Reading a greasy strand face ringed with positive charge: questions on a minibinder for RPR2

What should a small protein offer to a surface that is oily and aromatic in the middle but positively charged at its edges? The target, RPR2 from Hepatospora eriocheir, poses that problem. Its strands present M66, Y68, F75, L77, Y90 and F92, with R93 close by; a helix adds K45, L46, R48 and T49, and a loop adds L60 and N61. Apolar side chains suit the middle, acids could pair with the rim, and every group buried must give up water. Nothing here was measured in a laboratory: structures and outcomes alike are computed.

Target sequence, RPR2: MKKNNISVLEQINYLYKLAIKFPENKSFIKKIVNLTNHNQIKLGKLKRTICFKCNKVLILNKNLLMNYIKKESGFGLSRKCTECQSEKFYVFRNKK

The binder is an 81-residue helical minibinder. Its helix 1 and helix 4 face the target, helped by the loop after helix 1. Each round tries one or two swaps on the running best, which at first is the starting design.

Starting binder sequence: NHHHSPAEAAELADMLVGAIKSLHNLGLLPEHVMRRARRSVRRRHRRGESVDRIIDAATRIIRRFSPDVAQVFENAARKMQ

In silico complex, binder last:
């Protein structure tokens, strides 16, 4: 029933805020992961703001670095967690 | 200040719009800031403003929300030139 998913989404938002406020406590992100798996919820854009290796919210210029990338295949942004060095590329334009 | 042909300026404006959208898609800009910054790029390009002025105006819009995100945008925009 969708009513139960709304309550779970509210719990996820609360845990997310706690993870920002208490970044050394890794249990909040771990609980979000458990809730999403158990309830088969997709985080959407919220997922892109979390380092799941470090169980921390990524905060620009604290544990998150962003760089412009120009490659033969296109242009994009690099998103890098500075704690585990995990890096992802988000292409926003393909080169001709 | 860089000198750009009309075709180069059009391509750079499209790249700037894409970069702004990517920042939104990564959770770094709220939708209203993204829309306002993209609209500024397109409007100023139509008016024939230089790419440098287009970058400065969009950077200012983003900076009112977050100086850190504006720095990412401005660095990317300068590297596109």
């Amino acid at each position: 029933m969708k009513k139960n998913n709304i309550s779970v989404l509210e719990q996820i938002n609360y845990l997310y805020k706690l993870a920002i406020k208490f970044p050394e406590n890794k249990s909040f992100i771990k609980k979000i992961v458990n809730l999403t798996n158990h309830n088969q919820i997709k985080l959407g854009k919220l997922k892109r703001t979390i380092c799941f290796k470090c169980n921390k919210v990524l905060i620009l210029n604290k544990n998150l670095l962003m760089n412009y990338i120009k490659k033969e295949s296109g242009f994009g942004l690099s998103r890098k967690c500075t704690e585990c060095q995990s890096e992802k590329f988000y292409v926003f334009r393909n080169k001709k | 200040n860089h000198h750009h042909s009309p075709a180069e300026a059009a391509e750079l404006a499209d790249m700037l719009v894409g970069a702004i959208k990517s920042l939104h898609n990564l959770g770094l800009l709220p939708e209203h800031v993204m829309r306002r910054a993209r609209r500024s790029v397109r409007r100023r390009h139509r008016r024939g403003e230089s790419v440098d002025r287009i970058i400065d105006a969009a950077t200012r819009i983003i900076r009112r929300f977050s100086p850190d995100v504006a720095q990412v945008f401005e660095n990317a925009a300068r590297k596109m030139q």

1. Q: G18H and D68I come together. On helix 1, binder G18 only grazes target F92. On helix 4, D68 packs against L60 and hydrogen-bonds to N61. What happens when one site gains a ring and the other trades charge for grease?
A: Predicted binding is much weaker, and the running best stays. The model settles on no trustworthy pose, so new contacts can't be read. Losing D68's polar partnership with N61 may contribute, but the two swaps can't be separated.

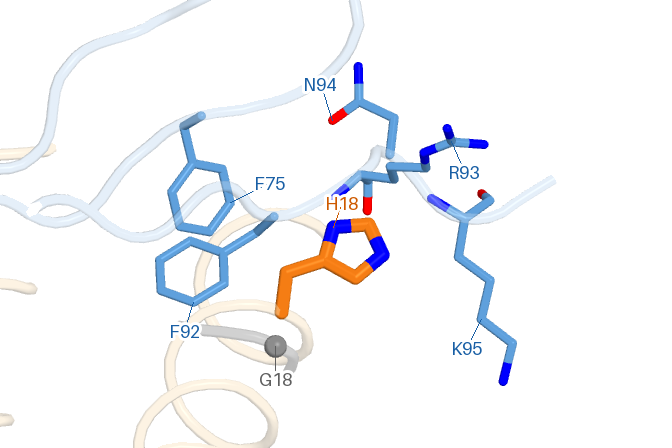
Binder G18H, with the old side chain in gray, the new one in orange and target residues including F75, F92 and R93 in blue. These views use one predicted model apiece and draw its polar contacts as dashes; the text follows the consensus of the predictions, so the two can differ.

2. Q: S22L acts alone, in the middle of helix 1, where S22 packs against target F92. What does a small polar residue give here, and what would a larger apolar one give?
A: Computed binding goes up by a large margin, and S22L is carried forward. L22 keeps F92 and adds L77 and Y90. The likely reason is that leucine covers more of this apolar patch and has no hydroxyl to bury.

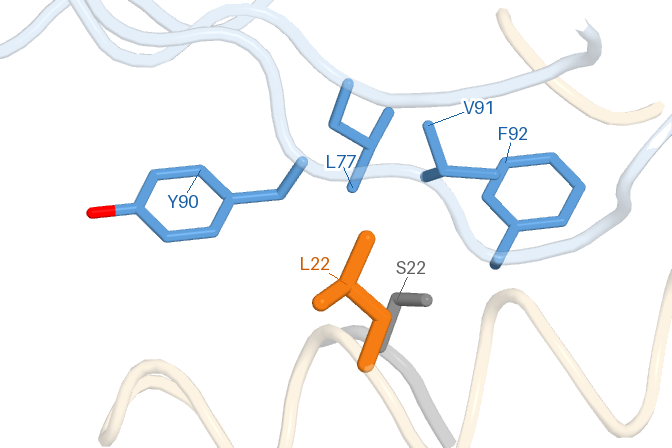
Binder S22L beside target residues L77, Y90, V91 and F92.

3. Q: M15T and A76I arrive as a pair. M15, on helix 1, packs against target F75, F92 and R93; A76, on helix 4, packs against Y68. Can bulk added on one helix pay for bulk removed from the other?
A: Predicted affinity decreases, and the running best stays. T15 still meets the same three residues, and I76 adds L77 and F92 to Y68, but binder L23 loses L77. Threonine's smaller, more polar side chain may fill the site less well, though the pair hides each swap's share.

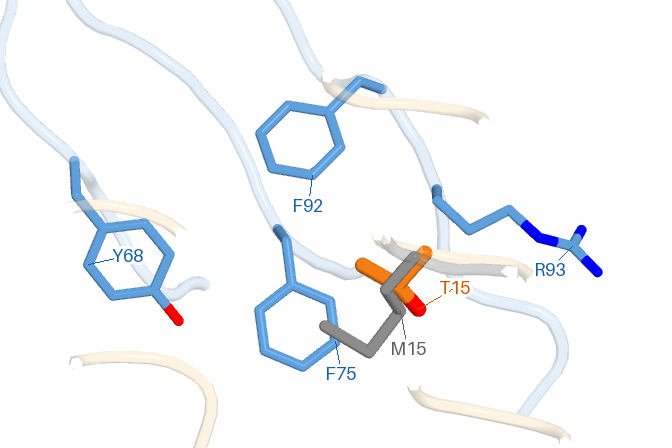
Binder M15T beside target residues Y68, F75, F92 and R93.

4. Q: E11Q removes a charge near the start of helix 1, where E11 forms a salt bridge with target R93. How much does that bridge matter?
A: Predicted binding is essentially unchanged, so the running best stays. Q11 still packs against R93, without the bridge. Perhaps the salt bridge earns little beyond the cost of stripping water from both charges.

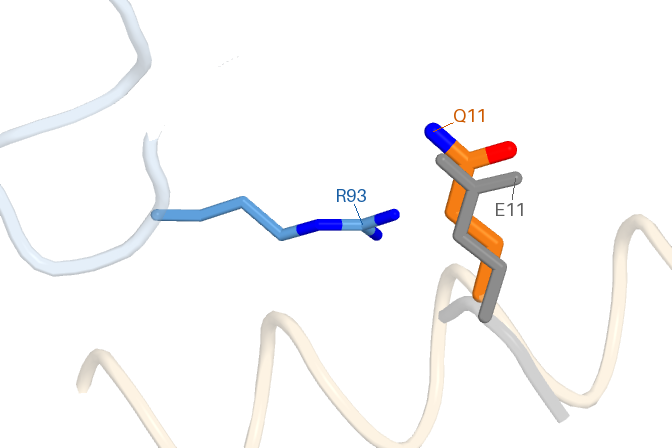
Binder E11Q beside target residue R93.

5. Q: L28S changes the loop after helix 1, where L28 packs against target M66. Does a loop position need grease as a helix face does?
A: Computed binding drops sharply, and the running best stays. S28 hardly reaches M66. The swap acts alone, so the loss belongs to it, probably because a short polar side chain leaves apolar surface uncovered.

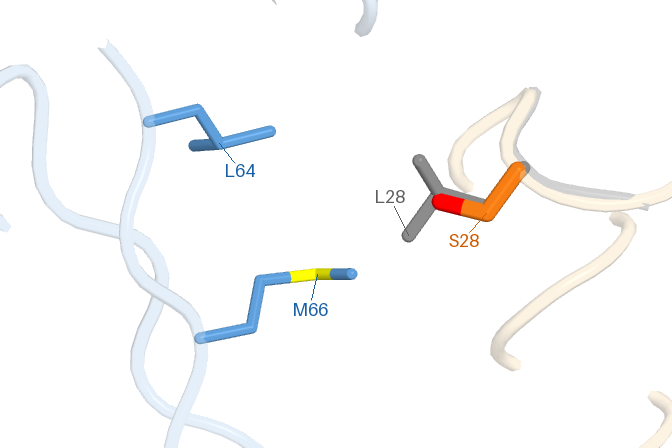
Binder L28S beside target residues L64 and M66.

6. Q: L26F and A76S are tried together. L26, near the end of helix 1, packs against target Y90, and A76 on helix 4 packs against Y68. Would a ring facing Y90 and a hydroxyl near Y68 suit those tyrosines?
A: Much weaker binding is predicted, and the running best stays. No reliable pose emerges, so the contacts explain nothing, and neither swap can be blamed alone.

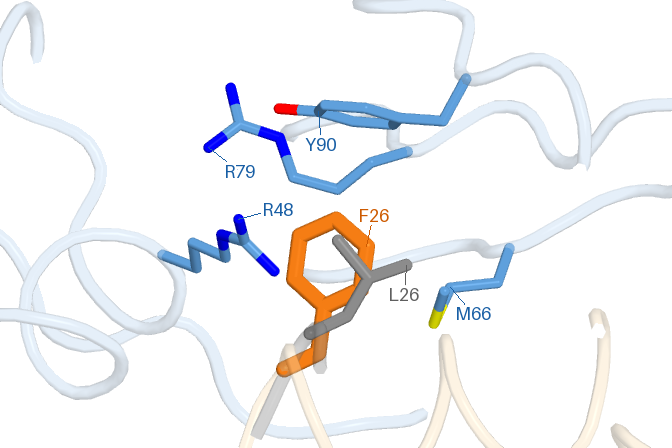
Binder L26F beside target residues R48, M66, R79 and Y90.

7. Q: L22S and L26Y both fall on helix 1. The first puts back the starting serine where L22 packs against target L77, Y90 and F92; the second puts a tyrosine where L26 packs against Y90. Can the new ring make up for the lost leucine?
A: Predicted binding is weaker, and the running best stays. Y26 touches M66, R79 and Y90, but S22 keeps only F92. The lost apolar cover at 22 is a plausible cause; what L26Y does by itself remains unknown.

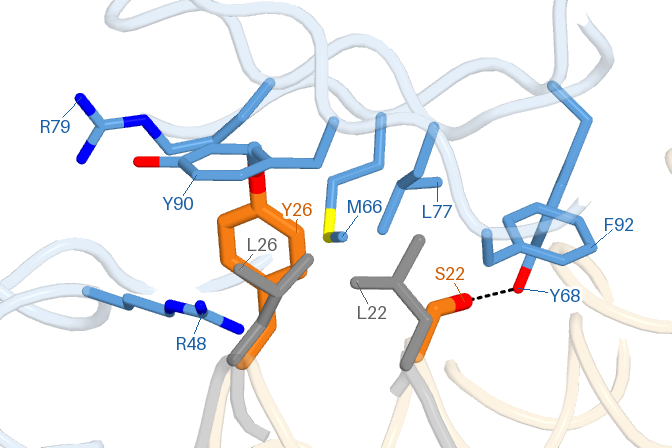
Binder L22S and L26Y beside target residues including M66, L77, R79, Y90 and F92.

8. Q: H24Q and V72T form the next pair. H24, on helix 1, hydrogen-bonds to target K45; V72, on helix 4, packs against L60 and M66. What if one polar residue replaces another while valine becomes threonine, close in size but polar?
A: Predicted affinity decreases by a wide margin, and the running best stays. The pose is not dependable, so its contacts offer no explanation. A hydroxyl set against L60 and M66 may be costly, but the pair leaves that untested.

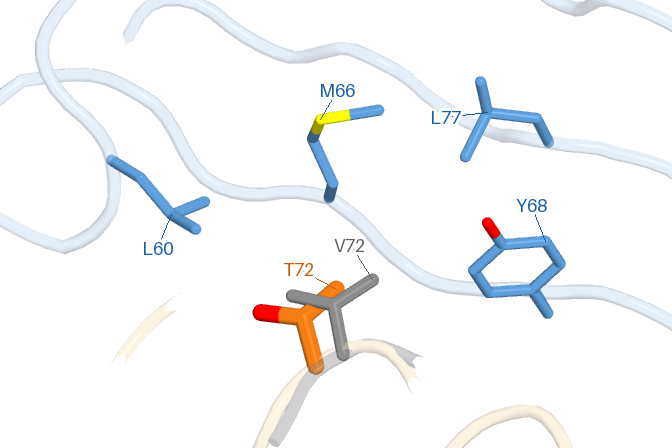
Binder V72T beside target residues L60, M66, Y68 and L77.

9. Q: M15F and L22G change two helix 1 sites. M15 packs against target F75, F92 and R93, and L22 against L77, Y90 and F92. What happens when one side chain becomes a ring and the other vanishes?
A: Computed binding falls heavily, and the running best stays. F15 meets Y68, F75 and F92, and binder A19 gains contacts with Y68, including a backbone hydrogen bond. Yet G22 only brushes L77, and contacts from binder L23, D68 and V72 disappear. The hole left at 22 probably hurts, though M15F may share the blame.

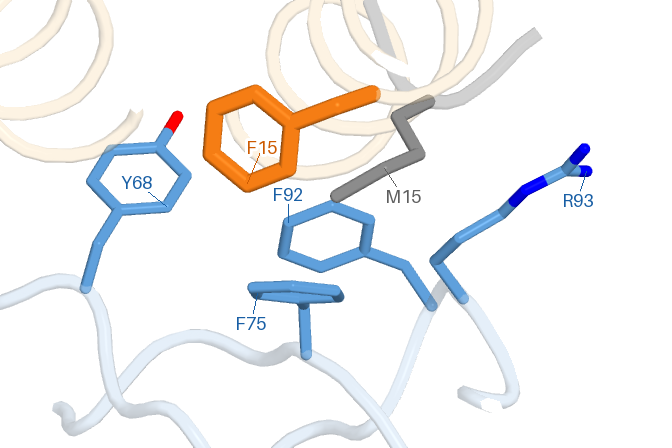
Binder M15F beside target residues Y68, F75, F92 and R93.

10. Q: M80F places an aromatic ring near the end of helix 4, where M80 packs against target Y68 and F92. Does a ring among rings do better than a flexible thioether?
A: Far weaker binding is predicted, and the running best stays. F80 keeps both contacts and adds F75, while binder M15 loses R93. The contact list doesn't account for so large a drop; a rigid ring may simply fit less well than methionine.

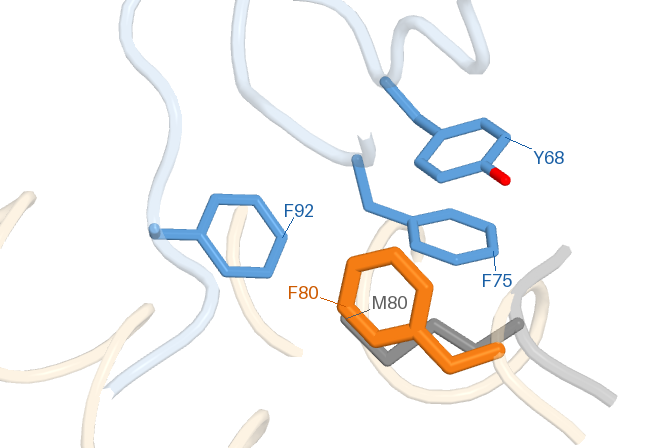
Binder M80F beside target residues Y68, F75 and F92.

11. Q: L26D puts an acid on helix 1, where L26 packs against target Y90 with arginines nearby. Is it better to answer the charge or the grease?
A: Predicted binding is much weaker, and the running best stays. D26 does form salt bridges with target R48 and R79, but the Y90 packing goes, as does the hydrogen bond from binder N25's backbone to R48. The new bridges probably don't repay the lost apolar contact and the water stripped from the acid.

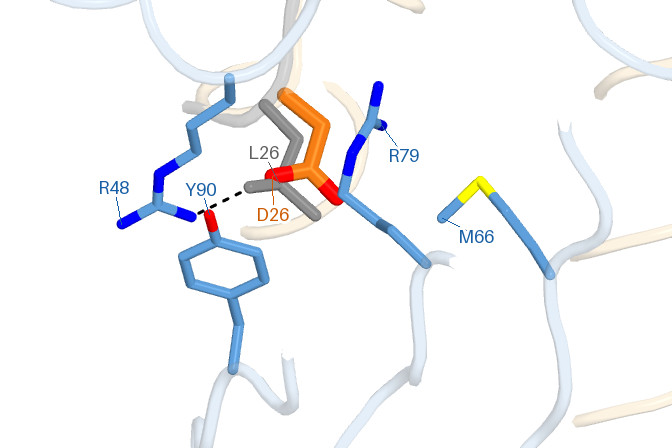
Binder L26D beside target residues R48, M66, R79 and Y90.

12. Q: L26R tests the opposite charge at the same helix 1 site, where L26 packs against target Y90. Could a long side chain keep that contact and add a polar one?
A: Computed binding again goes down steeply, and the running best stays. R26 packs against Y90 and hydrogen-bonds to it, but sits close to the like charge of target R48, and binder V72 loses M66. Repulsion between the two arginines is a likely part of the cost.

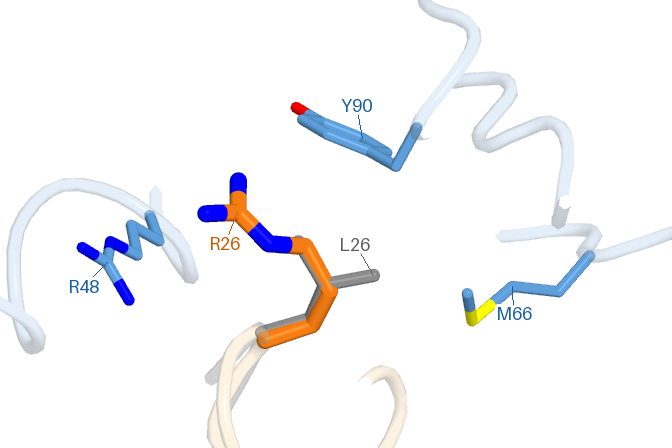
Binder L26R beside target residues R48, M66 and Y90.

13. Q: A19L enlarges a helix 1 residue one turn before L22. A19 packs against target F92. Is there room for more?
A: Predicted affinity increases, and A19L joins the running best. L19 holds F92 and also reaches L77. A larger apolar side chain probably buries more of the greasy strand surface.

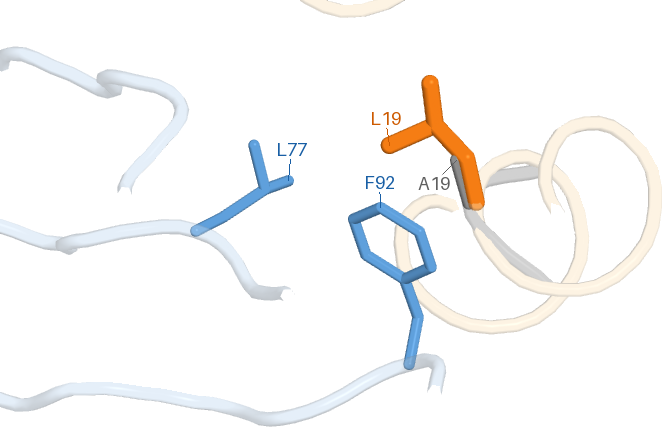
Binder A19L beside target residues L77 and F92.

14. Q: G27M and D68H come as a pair. G27, in the loop after helix 1, only skims target K45 and T49; D68, on helix 4, packs against L60 and N61 and hydrogen-bonds to N61. What might a long thioether and an imidazole do instead?
A: Stronger binding is predicted, and both swaps are carried forward. M27 packs against K45, L46 and T49. H68 keeps L60 and N61 in contact but loses the hydrogen bond. Binder N25 gains a hydrogen bond to K45 and L28 gains L60, while H24 loses K45. M27's added contact is a plausible source of the gain, but the swaps were never separated.

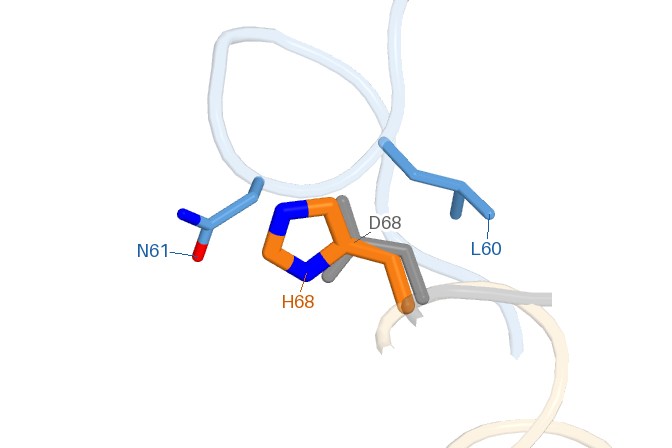
Binder D68H beside target residues L60 and N61.

15. Q: L19I keeps the atom count on helix 1 but moves the branch nearer the backbone. L19 packs against target L77 and F92. Does the shape matter?
A: No real change in predicted binding, so the running best stays. I19 keeps F92 but loses L77; binder E11 gains packing on R93, and L28 loses L60. Similar size and greasiness may be enough here.

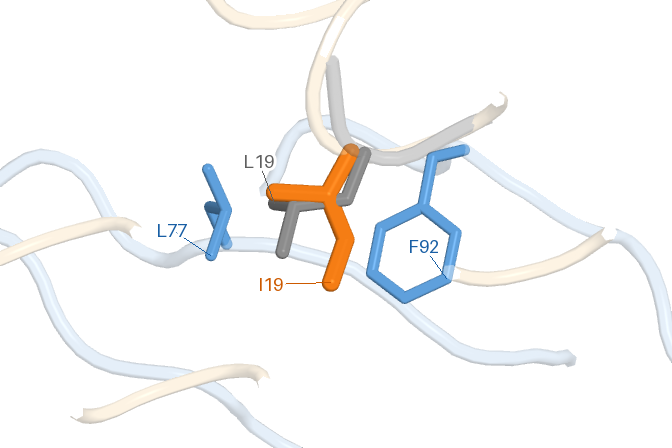
Binder L19I beside target residues L77 and F92.

16. Q: K79S shortens a helix 4 side chain and removes its charge. K79 packs against target Y68. Is the lysine needed?
A: Predicted binding holds level, and the running best stays. S79 still packs against Y68, which may be why so little changes.

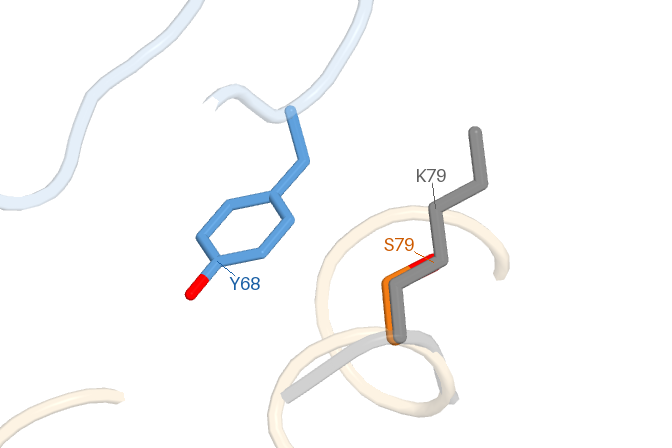
Binder K79S beside target residue Y68.

17. Q: D14E keeps the charge but lengthens the side chain on helix 1, where D14 forms a salt bridge with target R93. Does reach matter?
A: Computed binding stays about the same, and so does the running best. E14 hardly meets R93, so the bridge is lost at no visible cost, perhaps because this charge pair contributes little overall.

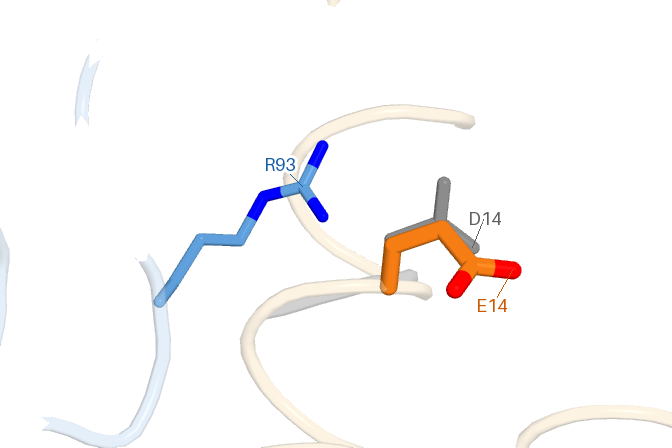
Binder D14E beside target residue R93.

18. Q: L22Y puts an aromatic ring with a hydroxyl on helix 1, where L22 packs against target L77, Y90 and F92. Would a ring suit these aromatic neighbors?
A: Predicted binding weakens greatly, and the running best stays. Y22 keeps Y90 and F92 but loses L77, and binder M15 and L28 give up contacts with F92 and L60. The bulkier, more polar side chain probably fits this apolar patch poorly.

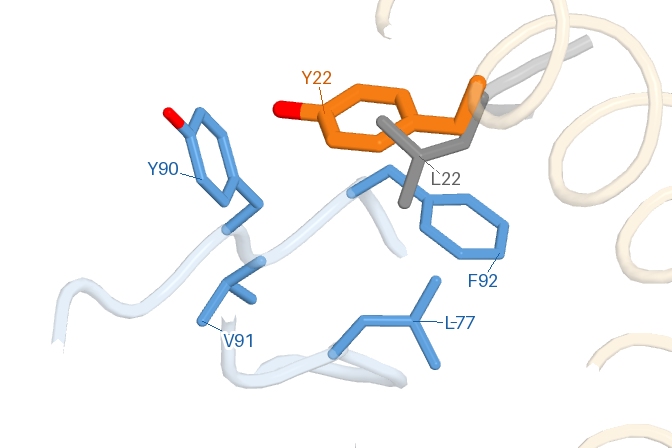
Binder L22Y beside target residues L77, Y90, V91 and F92.

19. Q: L28F and A76F add two rings at once. L28, in the loop, packs against target L60 and M66; A76, on helix 4, packs against Y68. Is there space for both?
A: Much weaker binding is predicted, and the running best stays. No trustworthy pose results, so crowding is only a guess, and the two swaps can't be told apart.

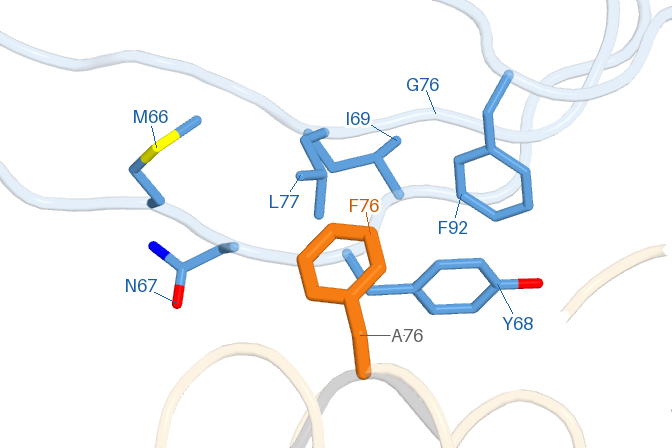
Binder A76F, laid onto the earlier design's pose, beside target residues including Y68, L77 and F92.

The overall best is therefore the design from round 14, carrying S22L, A19L, G27M and D68H. Its predicted binding is much stronger than the start's, and its modelled interface is confident.

Final binder sequence: NHHHSPAEAAELADMLVGLIKLLHNLMLLPEHVMRRARRSVRRRHRRGESVDRIIDAATRIIRRFSPHVAQVFENAARKMQ

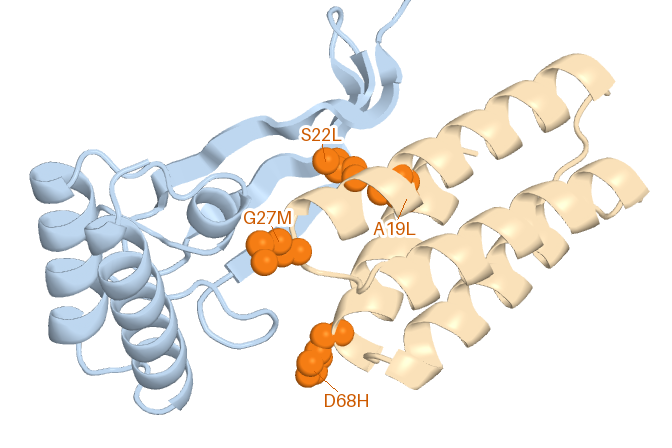
The whole final complex, with the target in pale blue, the binder in pale orange and the side chains that differ from the start as orange spheres.

What does this target want from a binder? The predictions favor a continuous apolar face on helix 1. Leucine at 22 is the clearest case: serine and tyrosine each do much worse in single-swap comparisons, and glycine fails in company. Position 19 favors a branched apolar side chain larger than alanine, with leucine and isoleucine about equal. Position 26 favors leucine, since either charge is costly there; phenylalanine and tyrosine also lose, but only within pairs. L28 should stay apolar to cover L60 and M66, and M80 is preferred to phenylalanine. M15, V72 and A76 are best kept, though more tentatively, because their replacements were tried only in pairs. M27 and H68 are favored together, with their separate shares unknown.

At the rim, acids at 11 and 14 can pair with R93, yet losing either bridge alone changes little, and K79 can become serine just as quietly. So the predictions favor filling the greasy center first, avoiding charge at 26 and small or polar side chains at 22 and 28, and not assuming that an extra ring or salt bridge will help.